# Mutating a nanobody against a Thorarchaeota DUF2240 family protein

The nanobody covers a mixed surface on a DUF2240 family protein from a Thorarchaeota archaeon: the N-terminal helix, the end of a later helix, and neighboring strands and loops. All structures here are modeled, and every effect on binding is a computed estimate, untested by experiment.

Target sequence: MNGRDMLLVLAHLFRMKGSQVTIESAIDFLSFNCRYGLPSEVRKLLSTALNNEMISREGNTIKAEFLFDKQHLPLNLSAALGDKVSFKGDVQPLR

Starting nanobody: QVQLVESGGGLVQAGGSLRLSCAASGSIFSLIRMGWYRQAPGKQRELVAAITLSGRIKYADSVKGRFTISRDNAKNTVYLQMNSLKPGDTAVYYCNLAQVGDDFRAYYWGQGTQVTVSS

Backbone model:
């Protein structure tokens, strides 16, 4: 998953949930509501986003660090993704 | 493309103040962070201050309490207020912008502005 696709997934999350969301709510939304990937893969997405400064963390909440309301979301983001949410084996899930 | 325009450098007496500005323009829709780095002759470039979109701030230890970074989101401009300047603050100050690209983080640099602090 490249940085642009991950930014669009996160933009969808933050537009629907607000600029600050609990990690639990983010996983529920992205994994179960949107079905972008398994909870373990969504945790890797969040860890990668944190490591690349796209989000910040305070306790059990995450906050957007980009202009999520300015991103152009395709009508069907799942169909527009080249690959499902998936990560190389050495990415650690966000706890 | 991304363009960074720095201003506000110059010569100042020790104990004085300067305010640096950096205006960002171009394709900056995926901006995540702006900041200031400095490089003195014979030294490596070092972080001075950075501010994220949400307003989280980081300072180098050597400038804490003396320098203040701020951002005007409407103008995509970052400011560095430098107070209680010391000769050791003499350097070229570079504006830095980070945004999300295909390889995650893409970095952009200004041309730099000279700050000289005389004793």
């Amino acid at each position: 998953m490249n940085g642009r696709d991950m930014l669009l997934v996160l933009a969808h999350l933050f537009r629907m949930k607000g600029s600050q969301v609990t990690i639990e709510s983010a996983i529920d939304f992205l994994s179960f509501n949107c079905r972008y990937g398994l909870p373990s893969e969504v945790r890797k997405l969040l860890s990668t986003a944190l490591n690349n400064e796209m989000i910040s963390r305070e306790g059990n909440t995450i906050k957007a660090e980009f202009l999520f309301d300015k991103q152009h979301l395709p009508l069907n983001l799942s169909a527009a993704l080249g690959d499902k949410v998936s990560f190389k084996g050495d990415v650690q899930p966000l706890r | 493309q991304v363009q960074l325009v720095e201003s506000g450098g110059g010569l100042v007496q020790a104990g004085g103040s300067l305010r640096l500005s950096c205006a960002a323009s171009g394709s900056i829709f995926s901006l995540i962070r702006m900041g200031w780095y400095r490089q003195a002759p014979g030294k490596q470039r070092e972080l001075v201050a950075a501010i994220t979109l949400s307003g989280r701030i980081k300072y180098a230890d050597s400038v804490k309490g003396r320098f203040t970074i701020s951002r005007d989101n409407a103008k995509n401009t970052v400011y560095l207020q430098m107070n209680s300047l010391k000769p050791g603050d003499t350097a070229v100050y570079y504006c830095n912008l980070a945004q999300v690209g295909d390889d995650f983080r893409a970095y952009y640099w200004g041309q730099g502005t000279q700050v000289t602090v005389s004793s």

Numbering is sequential along each chain, with no antibody scheme. The binder's CDR1 lies by target E53, F66 and Q71, and its CDR2 by the stretch from K63 to L67. CDR3 reaches the N-terminal helix and target T48 to M54. Each variant is compared with the reference, the best design so far, beginning with the starting nanobody.

## 1. F29S

The binder is modified through F29S in CDR1, and its predicted affinity rises. A backbone hydrogen bond links position 29 to target Q71 before and after, so the contacts do not explain the gain. The phenyl ring has no evident partner, and a small polar side chain may suit the spot better. F29S enters the reference.

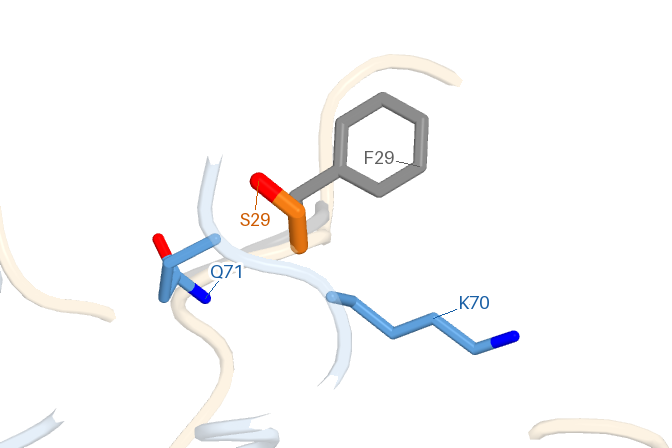
Binder F29S beside target K70 and Q71, with the old side chain gray, the new one orange and target residues blue. Only one of the repeated predictions is pictured each time, with dashes for its possible hydrogen bonds; the description keeps to bonds found in a majority of the models.

## 2. S54V

Against the reference, S54V in CDR2 is predicted to make a poorer binder. Serine hydrogen-bonds to target E65, with backbone and side-chain interactions both involved. Valine only rests against E65, and binder T52 loses its hydrogen bond to that glutamate too. Replacing a hydroxyl with hydrocarbon probably leaves the carboxylate short of partners. S54 stays.

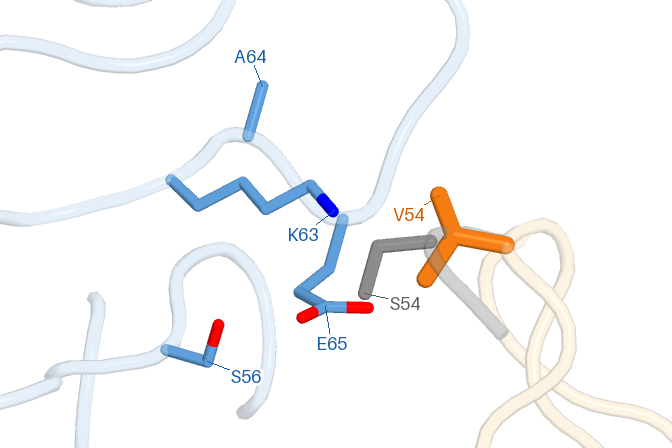
Binder S54V with target S56, K63, A64 and E65.

## 3. R56I

For R56I in CDR2, the computed direction of binding is flat. In this comparison, arginine and isoleucine each only graze target S56 and E65, which may be why exchanging a charge for a hydrophobic group matters so little. The reference keeps R56.

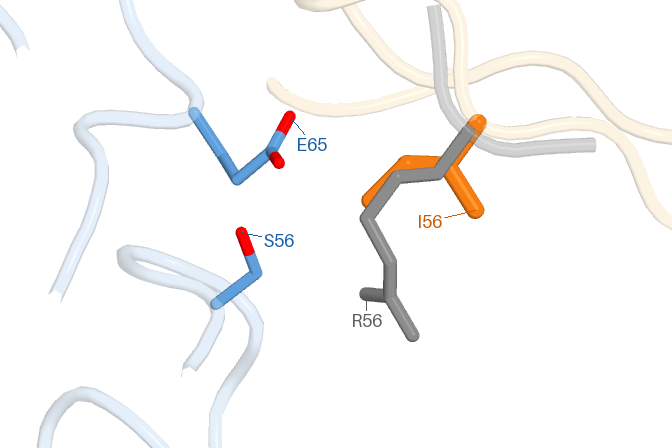
Binder R56I near target S56 and E65.

## 4. R105K

Predicted binding after R105K in CDR3 is better than that of the reference. Lysine, like arginine, lies against target N52 and forms a salt bridge with E53. The contacts give no reason for the difference, though the compact ammonium group may fit here more easily than the broad guanidinium. K105 is carried forward.

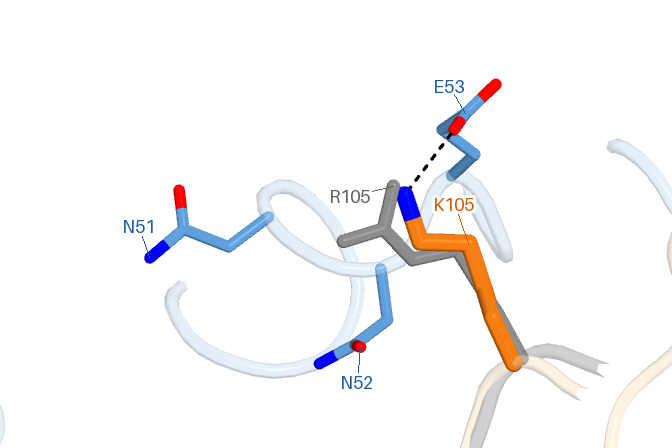
Binder R105K with target N51, N52 and E53.

## 5. S29H

In silico, S29H should lower affinity for the target. The backbone hydrogen bond to target Q71 persists, so again the contacts offer no explanation. Histidine and phenylalanine both trail serine, which suggests that a ring is unwelcome at this CDR1 position. S29 stays.

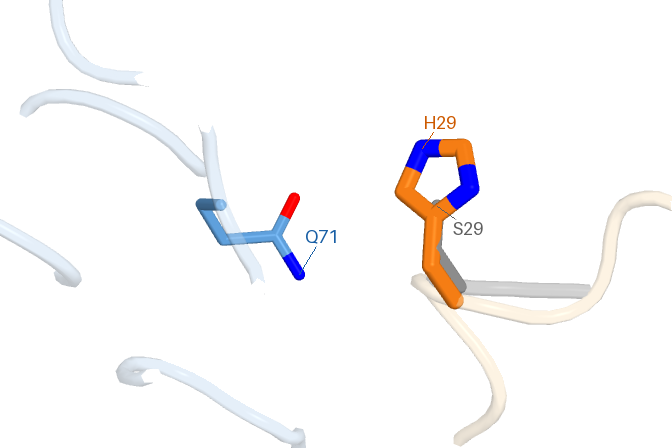
Binder S29H beside target Q71.

## 6. V100I

The binder with V100I in CDR3 is a stronger predicted hit than the reference. Both side chains sit on target G3, L7 and M54, a nonpolar patch where G3, lacking a side chain, leaves room for close approach. Isoleucine's extra carbon plausibly fills this space better while keeping valine's β-branched shape. Binder G101 also gains a backbone-to-backbone hydrogen bond with target R4. I100 joins the reference.

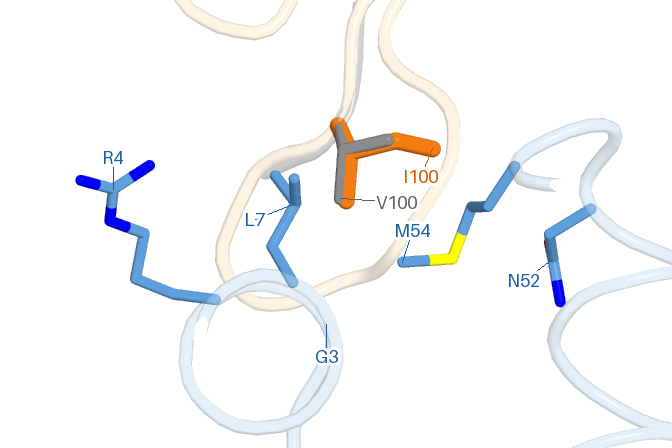
Binder V100I with target G3, R4, L7, N52 and M54.

## 7. L53A, R56N and F104L

The binder is modified through L53A and R56N in CDR2 and F104L in CDR3, and its predicted affinity falls sharply. A53 still touches target F66 and L67 but no longer E65. In the current reference, R56 contacts target S56 and forms a salt bridge with E65, whereas N56 hydrogen-bonds to K63 and E65. L104 retains target M6, T48 and N52 but loses the ring's reach to N2, G3 and M54.

Elsewhere, backbone hydrogen bonds disappear between binder S54 and target E65 and between binder G101 and target R4. Binder K105 gains a backbone hydrogen bond with target N52 and packing against E53. Reduced nonpolar coverage is a plausible cause of the drop, but no single mutation can be blamed. None is kept.

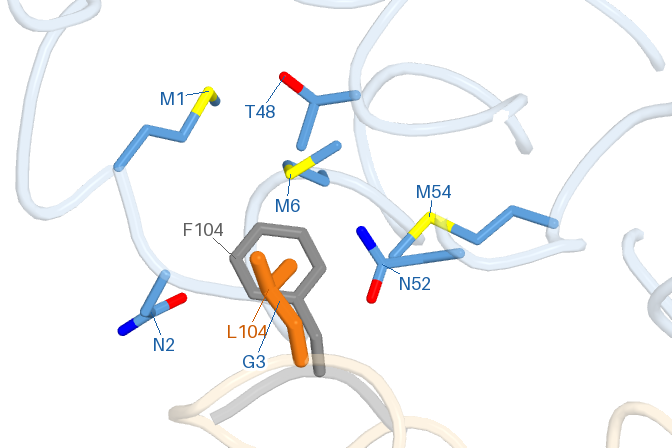
Binder F104L with target M1, N2, G3, M6, T48, N52 and M54.

## 8. R56I

Against the updated reference, R56I is predicted to leave binding essentially unchanged. This time arginine gives up a salt bridge with target E65 and its contact with S56, while isoleucine merely brushes them. The bridge apparently contributes little, as is common for ion pairs that compete with water. R56 remains.

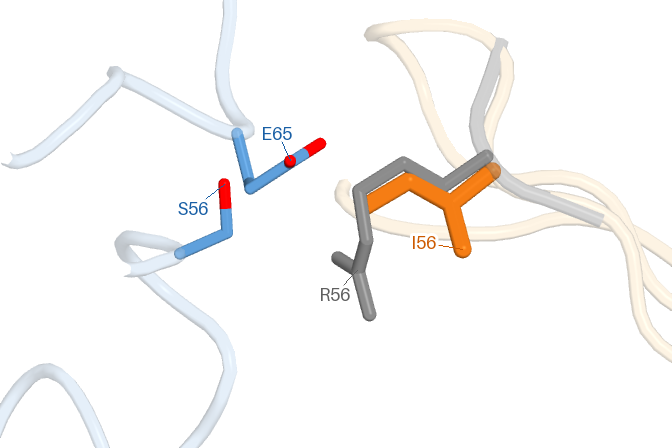
Binder R56I alongside target S56 and E65.

## 9. I32K

For I32K in CDR1, the computed direction of binding is steeply downward. Lysine keeps isoleucine's packing against target E53 and adds a hydrogen bond to the backbone of N52. However, binder K105 loses its salt bridge with E53 and its contact with N52. With binder R33 and K105 already paired with that glutamate, another cation probably crowds the site. I32 stays.

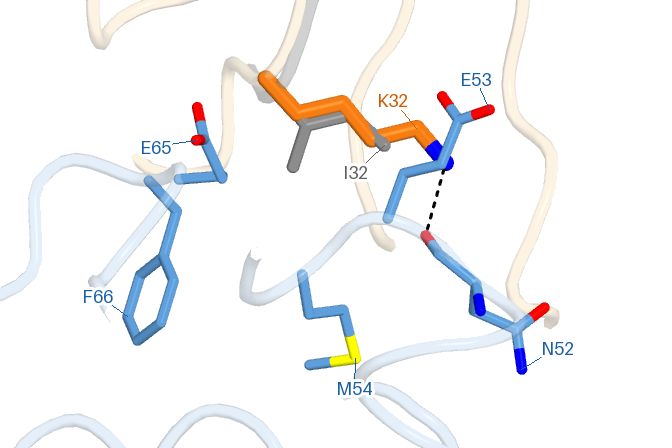
Binder I32K with target N52, E53, M54, E65 and F66.

## 10. K105Y

Predicted binding after K105Y in CDR3 is far worse than that of the reference. Tyrosine still lies against target N52 and hydrogen-bonds to its backbone and to E53, but a neutral side chain cannot form the salt bridge. Binder R56 also loses contact with target S56. Together with I32K, this suggests that the charge pair between position 105 and E53 is worth more than the hydrogen bonds replacing it. K105 stays.

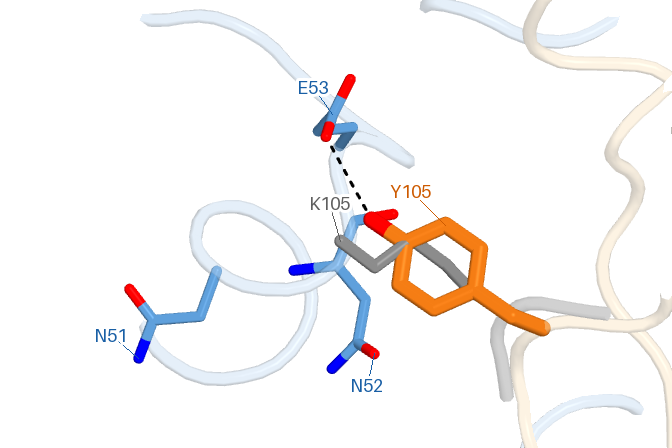
Binder K105Y with target N51, N52 and E53.

## 11. I100F

In silico, I100F in CDR3 should lower affinity substantially. The ring keeps target G3, L7 and M54 and extends to M6 and N52, while binder K105 gains a backbone hydrogen bond with N52. But binder F104 loses target N2, and the backbone hydrogen bonds of binder S54 with E65 and of binder G101 with R4 vanish. Phenylalanine seems too large for the patch and may push the surrounding loops out of place. I100 stays.

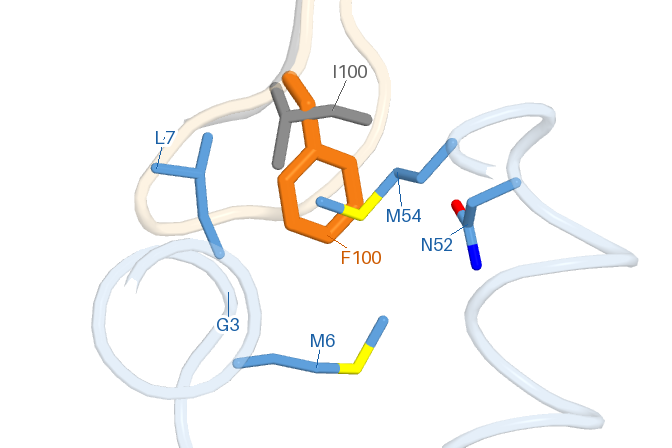
Binder I100F with target G3, M6, L7, N52 and M54.

## 12. G101R

The binder with G101R in CDR3 is a predicted hit comparable to the reference. The backbone hydrogen bond with target R4 goes, and the new arginine brings a like charge close to R4. Both changes look unfavorable, yet the contacts do not reveal what, if anything, offsets them. The hydrogen bond appears dispensable. G101 is retained.

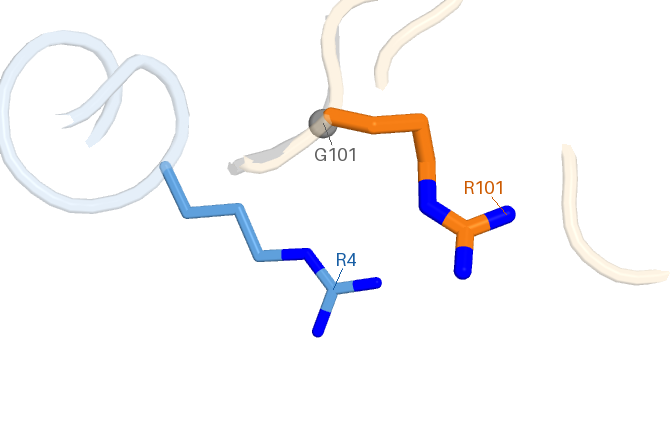
Binder G101R near target R4.

## 13. F104Y

The binder is modified through F104Y in CDR3, and its predicted affinity holds steady. Tyrosine preserves the ring's packing across target N2, G3, M6, T48, N52 and M54 and adds a hydrogen bond to the backbone of M1. A bond to a chain terminus may barely repay the cost of taking the hydroxyl out of water. F104 stays.

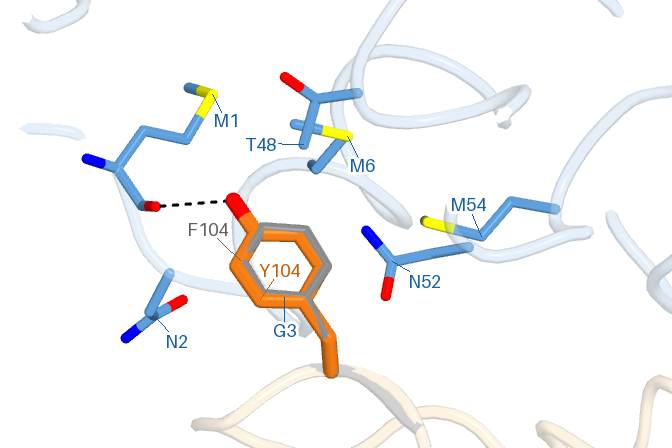
Binder F104Y with target M1, N2, G3, M6, T48, N52 and M54.

## 14. I100M

Against the reference, I100M is predicted to make a much poorer binder. Methionine covers target G3, L7 and M54 and reaches N52, but binder F104 loses M54 and binder G101 loses its hydrogen bond with R4. Since G101R sheds that bond harmlessly, shape is the likelier cause. Methionine and phenylalanine both reach farther than isoleucine, lack its β-branch and disturb the neighboring F104. I100 stays.

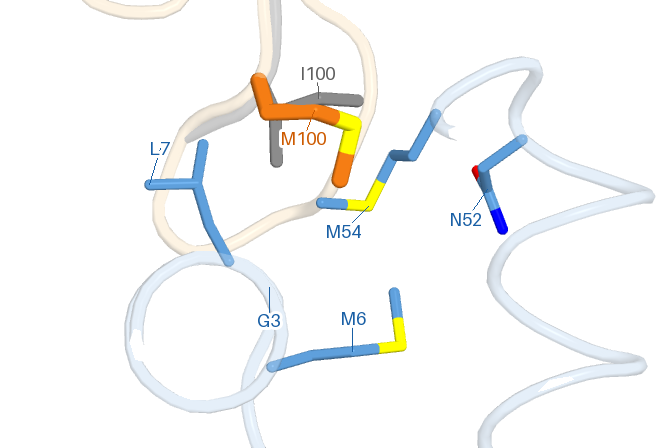
Binder I100M with target G3, M6, L7, N52 and M54.

## 15. S29Q

For S29Q in CDR1, the computed direction of binding is level. The backbone hydrogen bond to target Q71 survives once more. Glutamine is larger than serine yet does as well, so the preference here may be for a polar side chain without a ring, more than for small size. S29 remains.

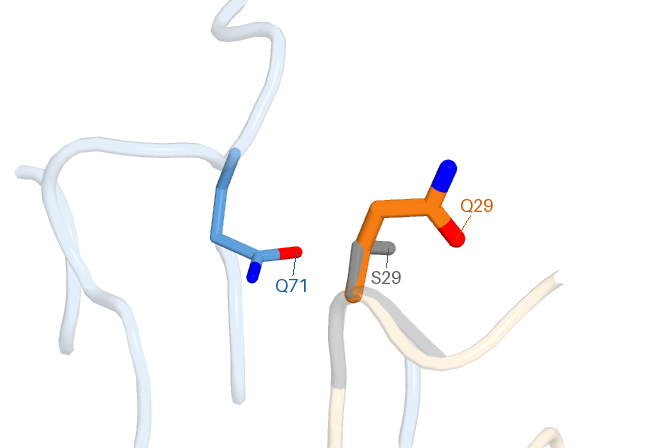
Binder S29Q beside target Q71.

## 16. D102W

Predicted binding after D102W in CDR3 is on par with that of the reference. Tryptophan keeps the backbone-to-backbone hydrogen bond with target G3 and adds packing against N2, while binder G101 loses its bond with R4. Aspartate's salt bridge with R4, seen in the starting design, is already absent from the reference. Position 102 seems to act mainly through its backbone, and D102 stays.

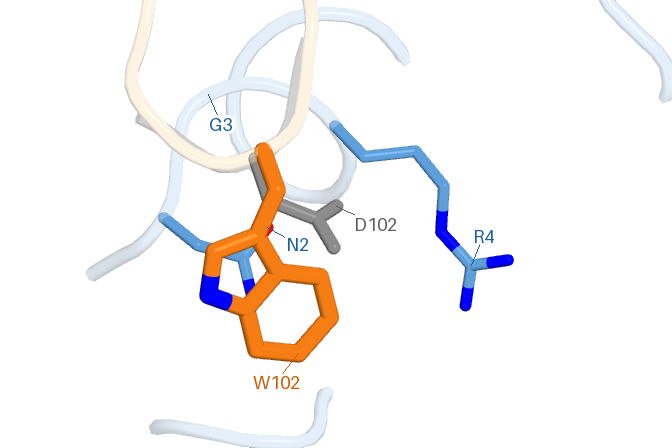
Binder D102W with target N2, G3 and R4.

## 17. I32Y, R33H and D102Y

In silico, I32Y and R33H in CDR1, combined with D102Y in CDR3, should lower affinity greatly. The variant has no reliably modeled binding position, so its contacts cannot be read. In the reference, I32 rests on target E53, R33 forms a salt bridge with it, and D102 bonds to the backbone of G3. Histidine is mostly neutral and position 102 tolerates tryptophan, which casts suspicion on the changes around E53, but this variant cannot separate the mutations. All are discarded.

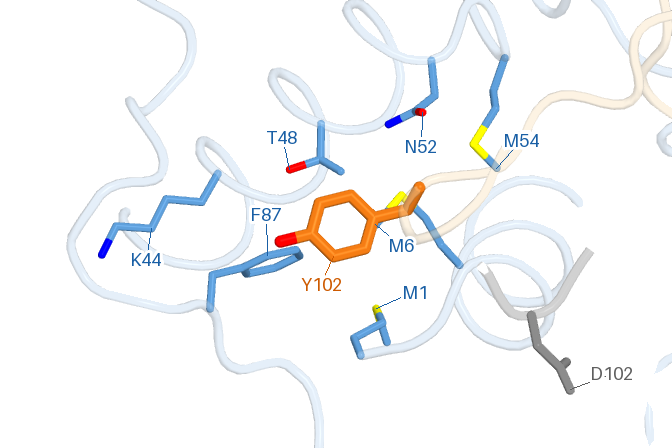
Binder D102Y, with the variant laid onto the earlier design's pose, near target M1, M6, K44, T48, N52, M54 and F87.

## 18. L31M, L53V and A98V

The binder with L31M in CDR1, L53V in CDR2 and A98V in CDR3 is a stronger predicted hit than the reference. M31, like leucine, only skims target E65, F66 and L67. V53 packs against these same residues as L53 does, and position 98 has no persistent target contact either way. The contacts do not account for the gain. Subtle changes in fit or loop support are possible, but no mutation can be credited alone. All three are carried forward.

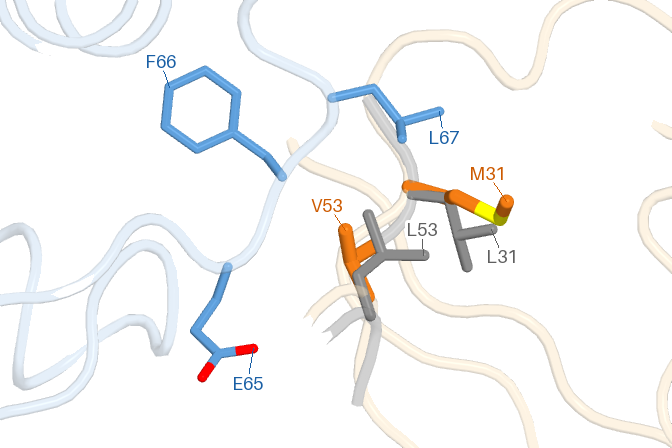
Binder L53V and L31M with target E65, F66 and L67.

## What this target wants from a binder

The best design carries F29S, L31M, L53V, A98V, V100I and R105K. It is predicted to bind far better than the starting nanobody, and its interface is modeled with confidence.

Final nanobody: QVQLVESGGGLVQAGGSLRLSCAASGSISSMIRMGWYRQAPGKQRELVAAITVSGRIKYADSVKGRFTISRDNAKNTVYLQMNSLKPGDTAVYYCNLVQIGDDFKAYYWGQGTQVTVSS

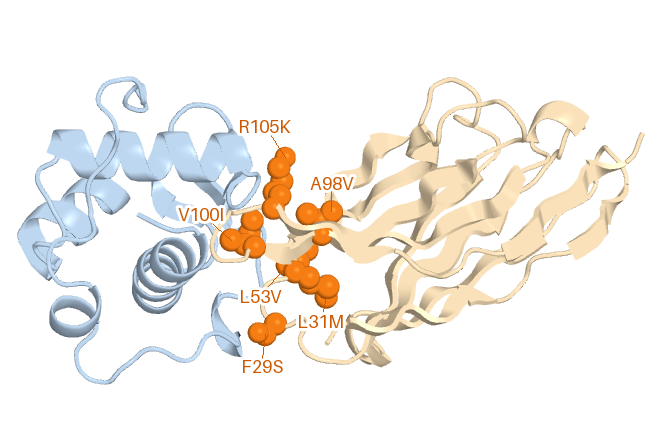
The whole final complex, with the target pale blue, the binder pale orange and side chains that differ from the start as orange spheres.

On the nonpolar patch of target G3, L7 and M54, the predictions favor a compact, β-branched side chain at binder position 100, with isoleucine the best of those tried. Beside it, phenylalanine and tyrosine serve equally at 104, spanning the N-terminal helix and target T48, N52 and M54.

Around target E53, they favor lysine at 105, in a design that also keeps the R33 salt bridge and nonpolar I32. At target E65, they favor the hydroxyl of binder S54, accompanied by T52. Binder V53 provides nonpolar contact with E65, F66 and L67, though it is tested only together with M31 and V98.

Binder positions 29 and 102 hold target Q71 and G3 through backbone hydrogen bonds, with serine or glutamine preferred at 29. Binder S30 also hydrogen-bonds to target R4 in the final model. Positions 56, 101 and 102 tolerate the single substitutions tried, without predicted benefit.

The predictions argue against a ring at 29, valine at 54, a longer or bulkier side chain at 100, an added cation at 32 and loss of the charge at 105. Above all, they favor preserving the charge pairing, hydrogen bonding and close fit around target E53, E65 and the nonpolar patch over adding contacts that disturb them.